The binder covers a patch of the DUF7793 domain-containing protein from Arthrobacter where a largely hydrophobic helix lies beside a loop carrying a glutamate and a short, basic helical stretch. It is an 88-residue minibinder, and it lays its second and third helices across this surface.

Target sequence: MVDSAVPIPDETATAADDCVSEPRESHAEVYQDDGHVTIVLPAGEVITGGIAAQAAKEFEGLAGTGFSPLLLELTGVESLTRTARKIFGAARNASAVAVVGSSQVDRVIANFLLGGDLPPCPTRYFSSKSDALNWLRGKAR

Starting binder sequence: SNLSPAERRLRRELRRRVRELERRADEKLRAARAGEVPGQTEEERREAIAHLELVKPHLAEARRAARNGQLRFAARLVRLNRREANEV

The predicted pose of the binder on its target:
């Protein structure tokens, strides 16, 4: 596919040089919450397979040998790569997944996550964290 | 709403891009449904079909957003869905 000239800056090419400092360590915040595990994806970032793998590993550690409800906050992320979506879909320790965003763009990004391979558990998108938590509580029983 | 001449040019570009992406998604969808993608496994075929079926309504949304002057939103959707259509 050849891109036509679009008058907006969507170039992703970068040049590495000596002024590159320590790489920004983009990672998800993963923590045990009251009755579920929360993953907060880094806003403004492309969620790569590396970020998803880090989040998945930490989730598995918190869920242990059992199952845990999962709150996945993707509010404000730039996008999810296909690899990242595959990693999230391969999770096996989730009893339910609530995906949270706030903008119409977040919903579109979530649609690609929800339309792909999913864990073998109920998974649903919410535009309100409180609605997501209420839903998760109903599933955790 | 009242768009500047530059914004009207951008709107035309975005709408043209959406139409191009819709054609390409339809072509890829037809090929996948027909089993005409060389080397594609059945699992990959199902995934591609499901993925492309999500792209189409998002492109329709982008077209509406551009028509309504929501050019940043439309451009964002075009960019996201171009990447998604190209990855299958």
């Amino acid at each position: 596919m050849v891109d036509s000239a679009v008058p907006i800056p969507d170039e992703t090419a970068t040049a590495a040089d000596d002024c590159v400092s320590e790489p920004r360590e983009s990672h998800a915040e993963v923590y045990q919450d009251d009755g579920h595990v929360t993953i907060v994806l880094p806003a403004g970032e492309v969620i790569t397979g590396g970020i998803a793998a880090q989040a998945a590993k930490e989730f598995e550690g918190l869920a242990g040998t059992g199952f845990s409800p999962l709150l996945l906050e993707l509010t404000g992320v730039e996008s999810l790569t296909r690899t990242a979506r595959k990693i999230f879909g391969a999770a096996r320790n989730a009893s339910a997944v609530a995906v949270v965003g706030s903008s119409q763009v977040d919903r579109v990004i979530a649609n690609f996550l929800l339309g792909g391979d999913l864990p073998p558990c109920p998974t649903r998108y919410f535009s309100s964290k409180s609605d997501a938590l209420n839903w998760l509580r109903g599933k955790a029983r | 709403s009242n768009l500047s001449p530059a914004e009207r040019r951008l709107r035309r570009e975005l709408r043209r891009r959406v139409r191009e992406l819709e054609r390409r998604a339809d072509e890829k969808l037809r090929a996948a449904r027909a089993g005409e993608v060389p080397g594609q496994t059945e699992e990959e075929r199902r995934e591609a079909i499901a993925h492309l079926e999500l792209v189409k309504p998002h492109l329709a949304e982008a077209r509406r957003a551009a028509r309504n002057g929501q050019l940043r939103f439309a451009a964002r959707l075009v960019r996201l869905n171009r990447r998604e259509a190209n990855e299958v």

Binder helix 2 runs along target V108, N111 and F112 and reaches the basic pair R82 and K86. Helix 3 shares the hydrophobic surface and forms salt bridges to target E78 and R85. All structures and binding outcomes here are computational estimates, and none has been measured. Each variant is built on, and compared with, the best design so far, the incumbent.

## Variant 1: R79E

R79E is predicted to be strongly unfavorable for binding. Binder R79, on helix 3, forms a salt bridge with target E78, and with glutamate there the binder has no reliable placement. Turning an attraction into a repulsion is the likely cause.

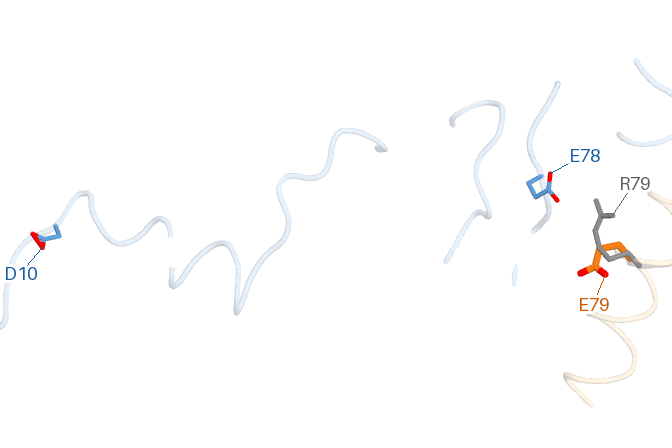
R79E near target D10 and E78, with the old side chain in gray, the new one in orange and target residues in blue. Dashes in these pictures mark polar contacts in a single prediction; some don't hold up in repeat predictions, and the text doesn't count them.

## Variant 2: R76V

Per the model, R76V probably lowers affinity sharply. From helix 3, the arginine pairs with target E78, hydrogen-bonds to its backbone and rests against target V105. Valine is too short and nonpolar to reproduce the polar contacts, which may explain why no convincing complex emerges.

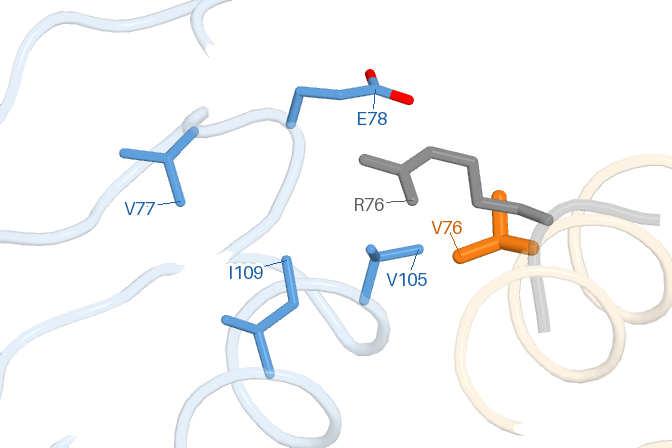
R76V laid onto the incumbent's pose, with target V77, E78, V105 and I109.

## Variant 3: L10I and F73L

With L10I and F73L installed, the design is expected to be a far superior binder. Position 10, on helix 1, makes no lasting target contact with either side chain. On helix 3, F73 lies against target Q104 and V105, whereas leucine touches only Q104, and binder E61 gains a hydrogen bond to that glutamine. The smaller side chain may let this edge settle more comfortably, though neither substitution is tested alone. Both carry forward in the new incumbent.

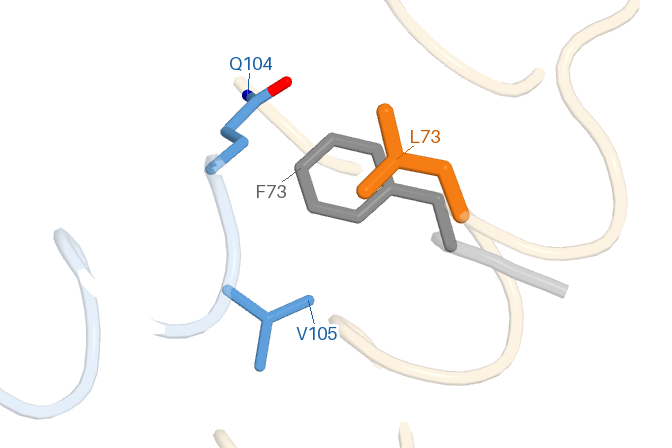
F73L beside target Q104 and V105.

## Variant 4: V55F and N81Y

In the presence of V55F and N81Y, modelled binding appears diminished. Both positions, on helices 2 and 3 respectively, still meet target F112, and the tyrosine also reaches target V108. Binder L54 and L80 gain some packing, but binder H51 leaves F112, and the hydrogen bonds from H58 to target N111 and from E61 to target Q104 disappear. Together, the added rings may crowd the site.

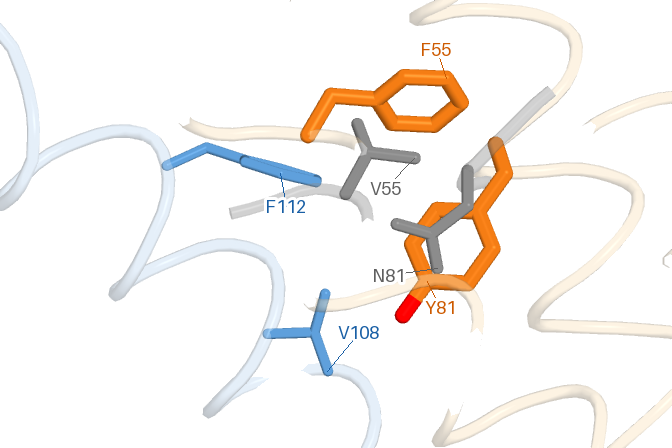
N81Y and V55F with target V108 and F112.

## Variant 5: H58N and R83K

The binder bearing H58N and R83K is predicted to hold the target less well than the incumbent. On helix 2, asparagine keeps the histidine's hydrogen bond to target N111 and its contact with V108 and F112, but no longer packs against N111. On helix 3, R83 hydrogen-bonds to target S79, while lysine only grazes that loop. Either loss could account for the decline.

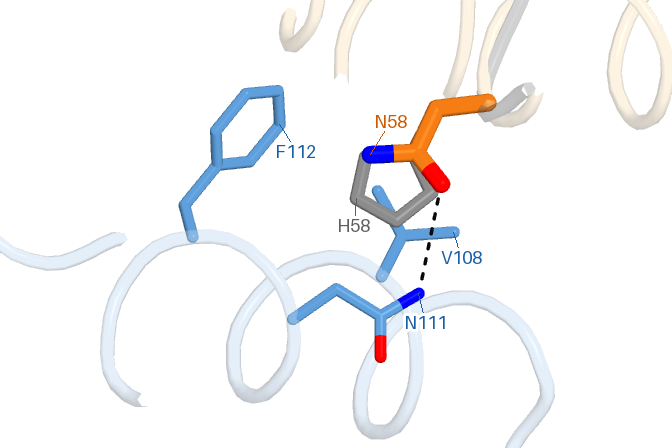
H58N with target V108, N111 and F112, the old binder laid onto the new pose.

## Variant 6: H58N and E61D

Pairing H58N with E61D is computed to be unfavorable. This time the asparagine retains only target V108, giving up N111 and F112. Nearby on helix 2, aspartate loses the hydrogen bond that E61 makes to target Q104. Both replacements are smaller, so insufficient reach is a reasonable reading, though their effects cannot be separated.

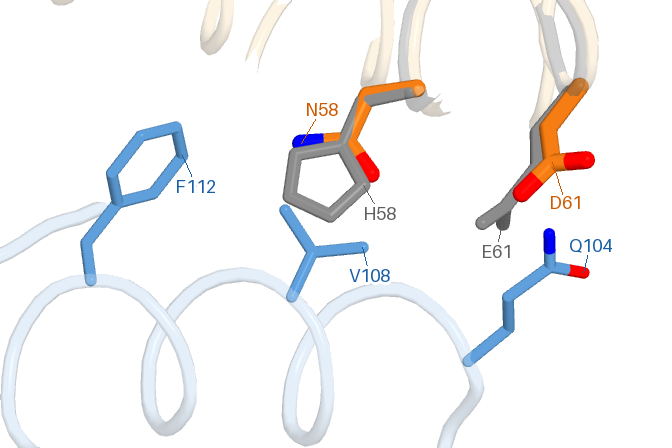
H58N and E61D with target Q104, V108 and F112, the old binder laid onto the new pose.

## Variant 7: E47H and L54V

According to the model, E47H with L54V probably weakens affinity a great deal. In the incumbent's helix 2, E47 forms salt bridges with target R82 and K86, and L54 leans on target F112. The variant cannot be placed with confidence. Losing the negative charge, shortening the hydrophobic side chain, or introducing valine's poor helix propensity could each contribute.

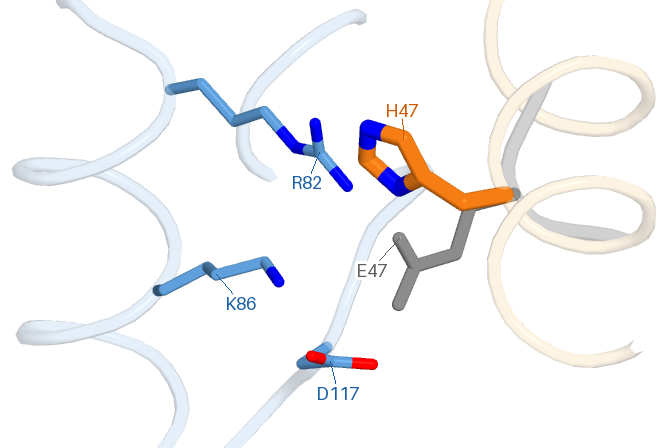
E47H laid onto the incumbent's pose, near target R82, K86 and D117.

## Variant 8: E84F and E87L

With E84F and E87L in place, the design is predicted to be a far inferior binder. Both helix 3 glutamates pair with target R85. Their replacements preserve packing, F84 against target F112 and L87 against target R82, and the leucine adds a backbone hydrogen bond with R82. However, the bridges to R85 vanish, as does the one from binder E47 to R82. This basic patch seems to need acidic partners.

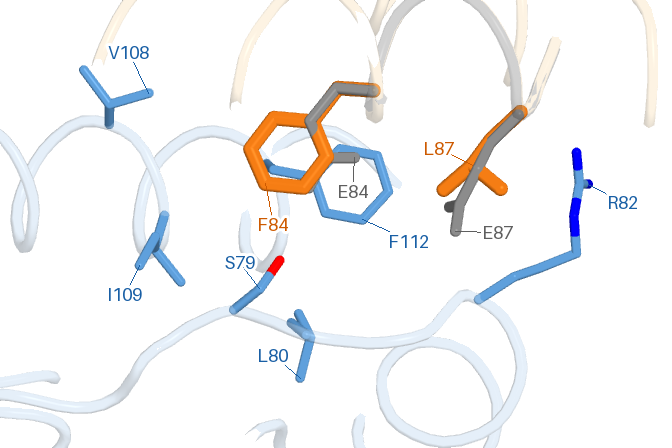
E84F and E87L with target residues including L80, R82 and F112, the old binder laid onto the new pose.

## Variant 9: E84H

With E84H present, computed binding appears greatly diminished. Histidine stays against target F112 and hydrogen-bonds to the backbone of target L80, but the bridge to target R85 is gone and the binder shifts. Binder H51 and V88 now touch target R82, and L54 touches target G115. Meanwhile V55 leaves F112, and hydrogen bonds to target N111 and S79 break. The glutamate's salt bridge probably helps hold the interface in register.

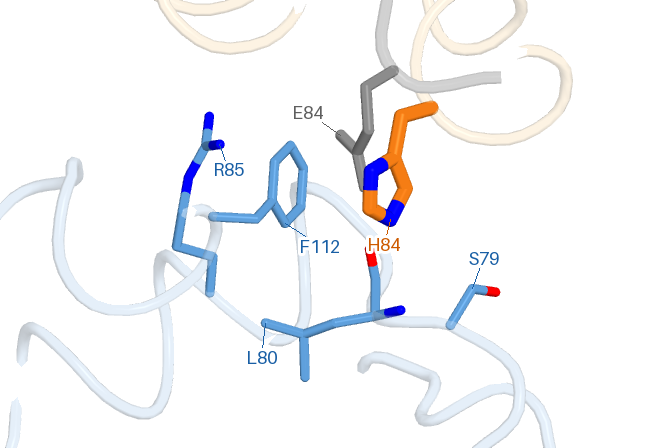
E84H with target S79, L80, R85 and F112.

## Variant 10: L80K and N81A

The binder carrying L80K and N81A is expected to stick far less well than the incumbent. In the middle of helix 3, binder L80 sits on target V108 and I109, and N81 on target F112. No dependable bound arrangement is found for the variant. Plausibly, lysine brings a charge onto a hydrophobic surface while alanine leaves a gap beside it.

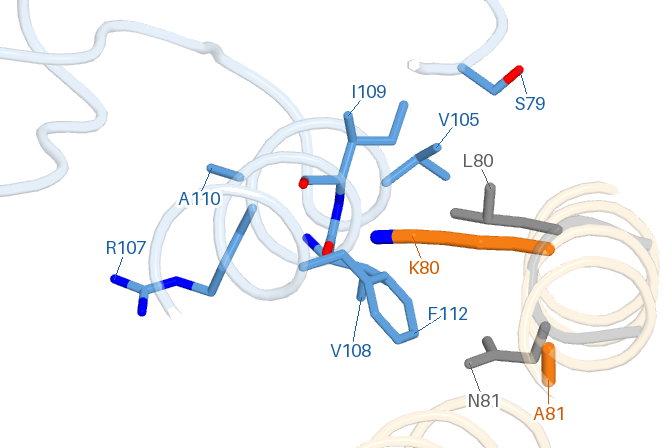
L80K and N81A laid onto the incumbent's pose, with target residues including V108, I109 and F112.

## Variant 11: N81L

N81L is predicted to be favorable. Asparagine and leucine both contact target F112, so a change of partners does not explain the gain. Leucine presumably offers the ring a better nonpolar surface and avoids burying an amide. It joins L10I and F73L in the new incumbent.

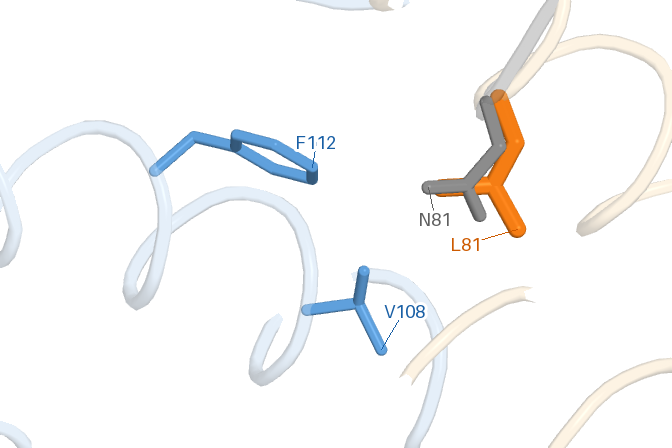
N81L with target V108 and F112, the old binder laid onto the new pose.

## Variant 12: R79K and L80A

Per the model, R79K with L80A probably cuts affinity severely. Lysine preserves the salt bridge to target E78, but alanine loses the leucine's hold on target S79, V108 and I109. Binder R76 also loses its hydrogen bonds to the backbone of target V77 and E78, along with its packing against E78. The missing leucine is the more obvious suspect, although the lysine may contribute.

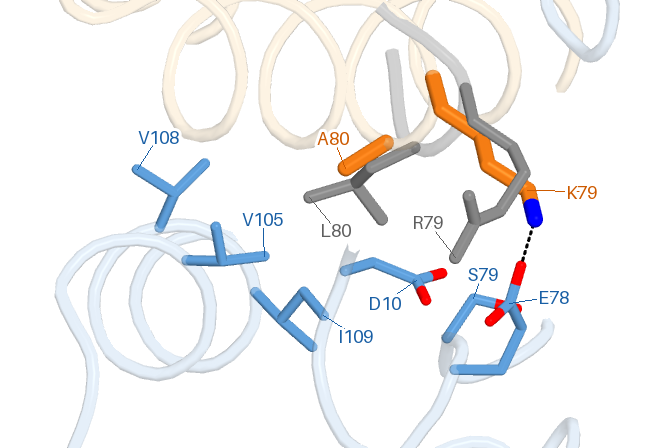
L80A and R79K with target residues including E78, S79, V108 and I109.

## Variant 13: R76E

With R76E installed, the design is expected to prove an inferior binder. Glutamate still touches target V105 but loses the arginine's interactions with target V77 and E78, and binder E61 loses its hydrogen bond to target Q104. The penalty is milder than valine's in the starting design, so charge alone is an incomplete explanation. Both results fit a need for arginine's reach and hydrogen-bond donors.

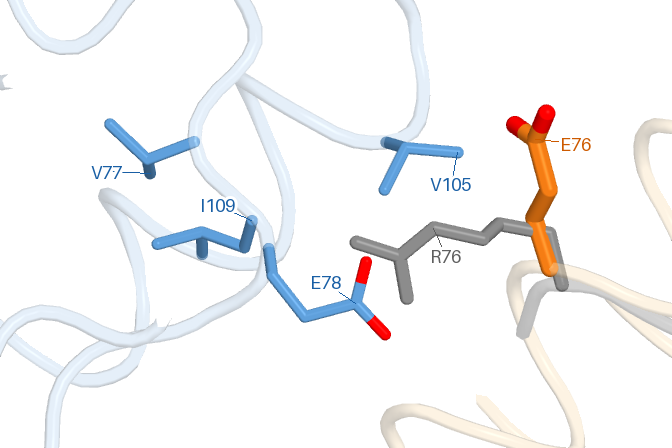
R76E with target V77, E78, V105 and I109.

## Variant 14: E61K and L71W

In the presence of E61K and L71W, predicted binding appears much weaker. Binder E61 hydrogen-bonds to target Q104 and pairs with target R107, whereas lysine merely brushes target V108, and the binder shifts. Position 71, on helix 3, has no persistent target contact before or after. Charge reversal near R107 is the likelier cause, but an indirect effect of tryptophan remains possible.

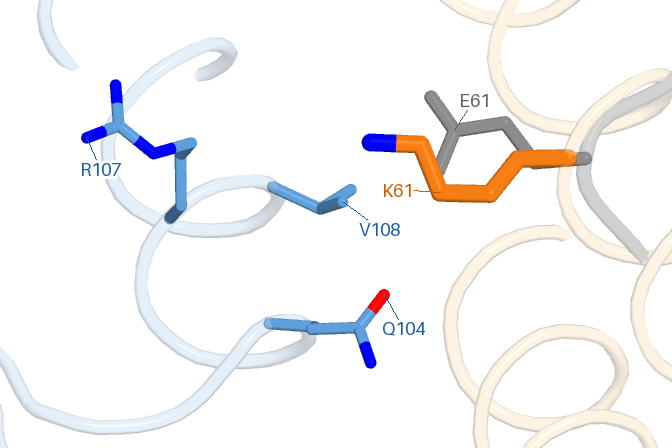
E61K with target Q104, R107 and V108.

## Variant 15: E87D

The binder bearing E87D is predicted to stick about as well as the incumbent, which stays. Near the end of helix 3, E87 rests on target T81 and hydrogen-bonds to the backbone of target R82. Aspartate scarcely reaches either, and binder E47 now lies near the like charge of target D117. These peripheral changes seem to matter little.

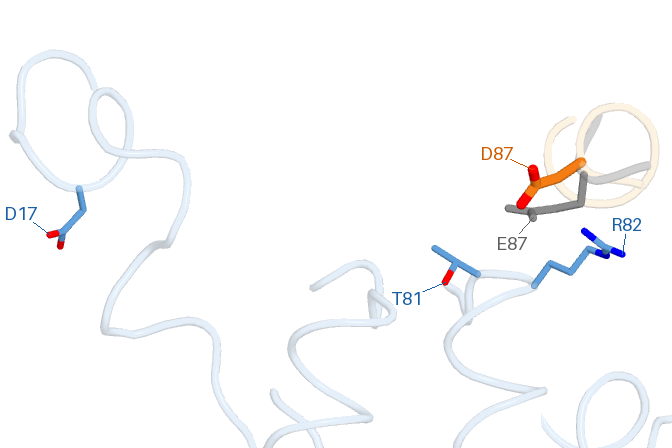
E87D with target D17, T81 and R82.

## Variant 16: E7Y

E7Y has essentially no predicted effect on binding. Neither side chain makes sustained contact with the target from this helix 1 position, which fits the neutral result. The substitution is not kept.

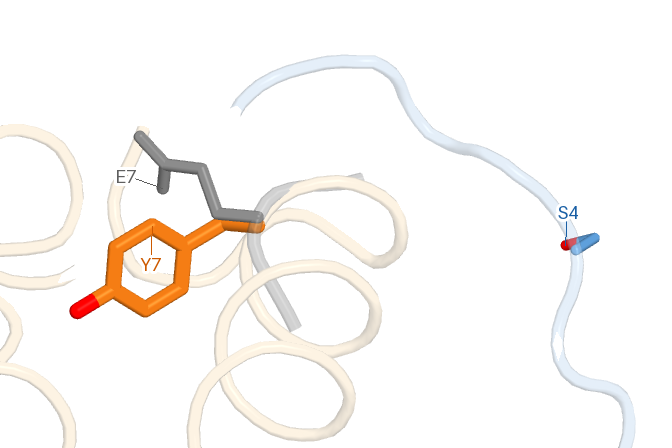
E7Y with target S4.

## The final design

The best design overall is variant 11, carrying L10I, F73L and N81L. It is predicted to bind far better than the starting design, and its interface is modelled with confidence.

Final binder sequence: SNLSPAERRIRRELRRRVRELERRADEKLRAARAGEVPGQTEEERREAIAHLELVKPHLAEARRAARNGQLRLAARLVRLLRREANEV

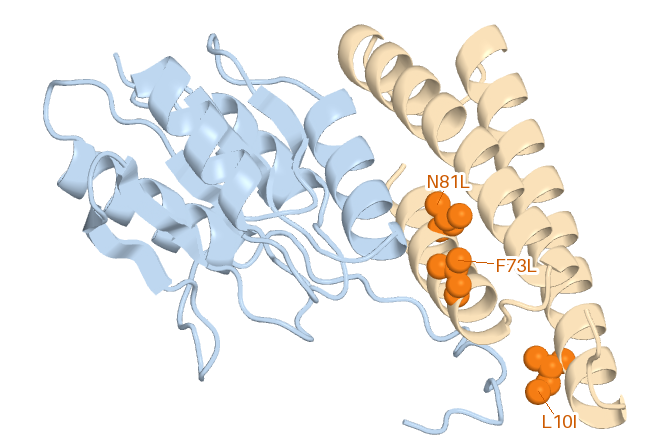
The final complex, with the target in pale blue, the binder in pale orange and the side chains changed by L10I, F73L and N81L as orange spheres.

## What this target wants

The predictions favor a hydrophobic center of medium-sized side chains over target V108, I109 and F112. Binder L54, V55, L77, L80 and L81 supply it, with H51 and H58 alongside and L73 against target Q104. Among these, only leucine at 81 is supported by an isolated substitution.

Around that center, they favor long, complementary charged side chains: binder R76 and R79 at target E78, E84 at target R85, E47 at target R82 and K86, and E61 at target Q104 and R107. The evidence is cleanest for positions 76, 79 and 84, while binder positions 7 and 87 tolerate tyrosine and aspartate respectively. The predictions argue against removing or reversing the anchoring charges and, from paired substitutions, against shrinking the central side chains, placing a charge among them or crowding target F112 with more aromatic rings.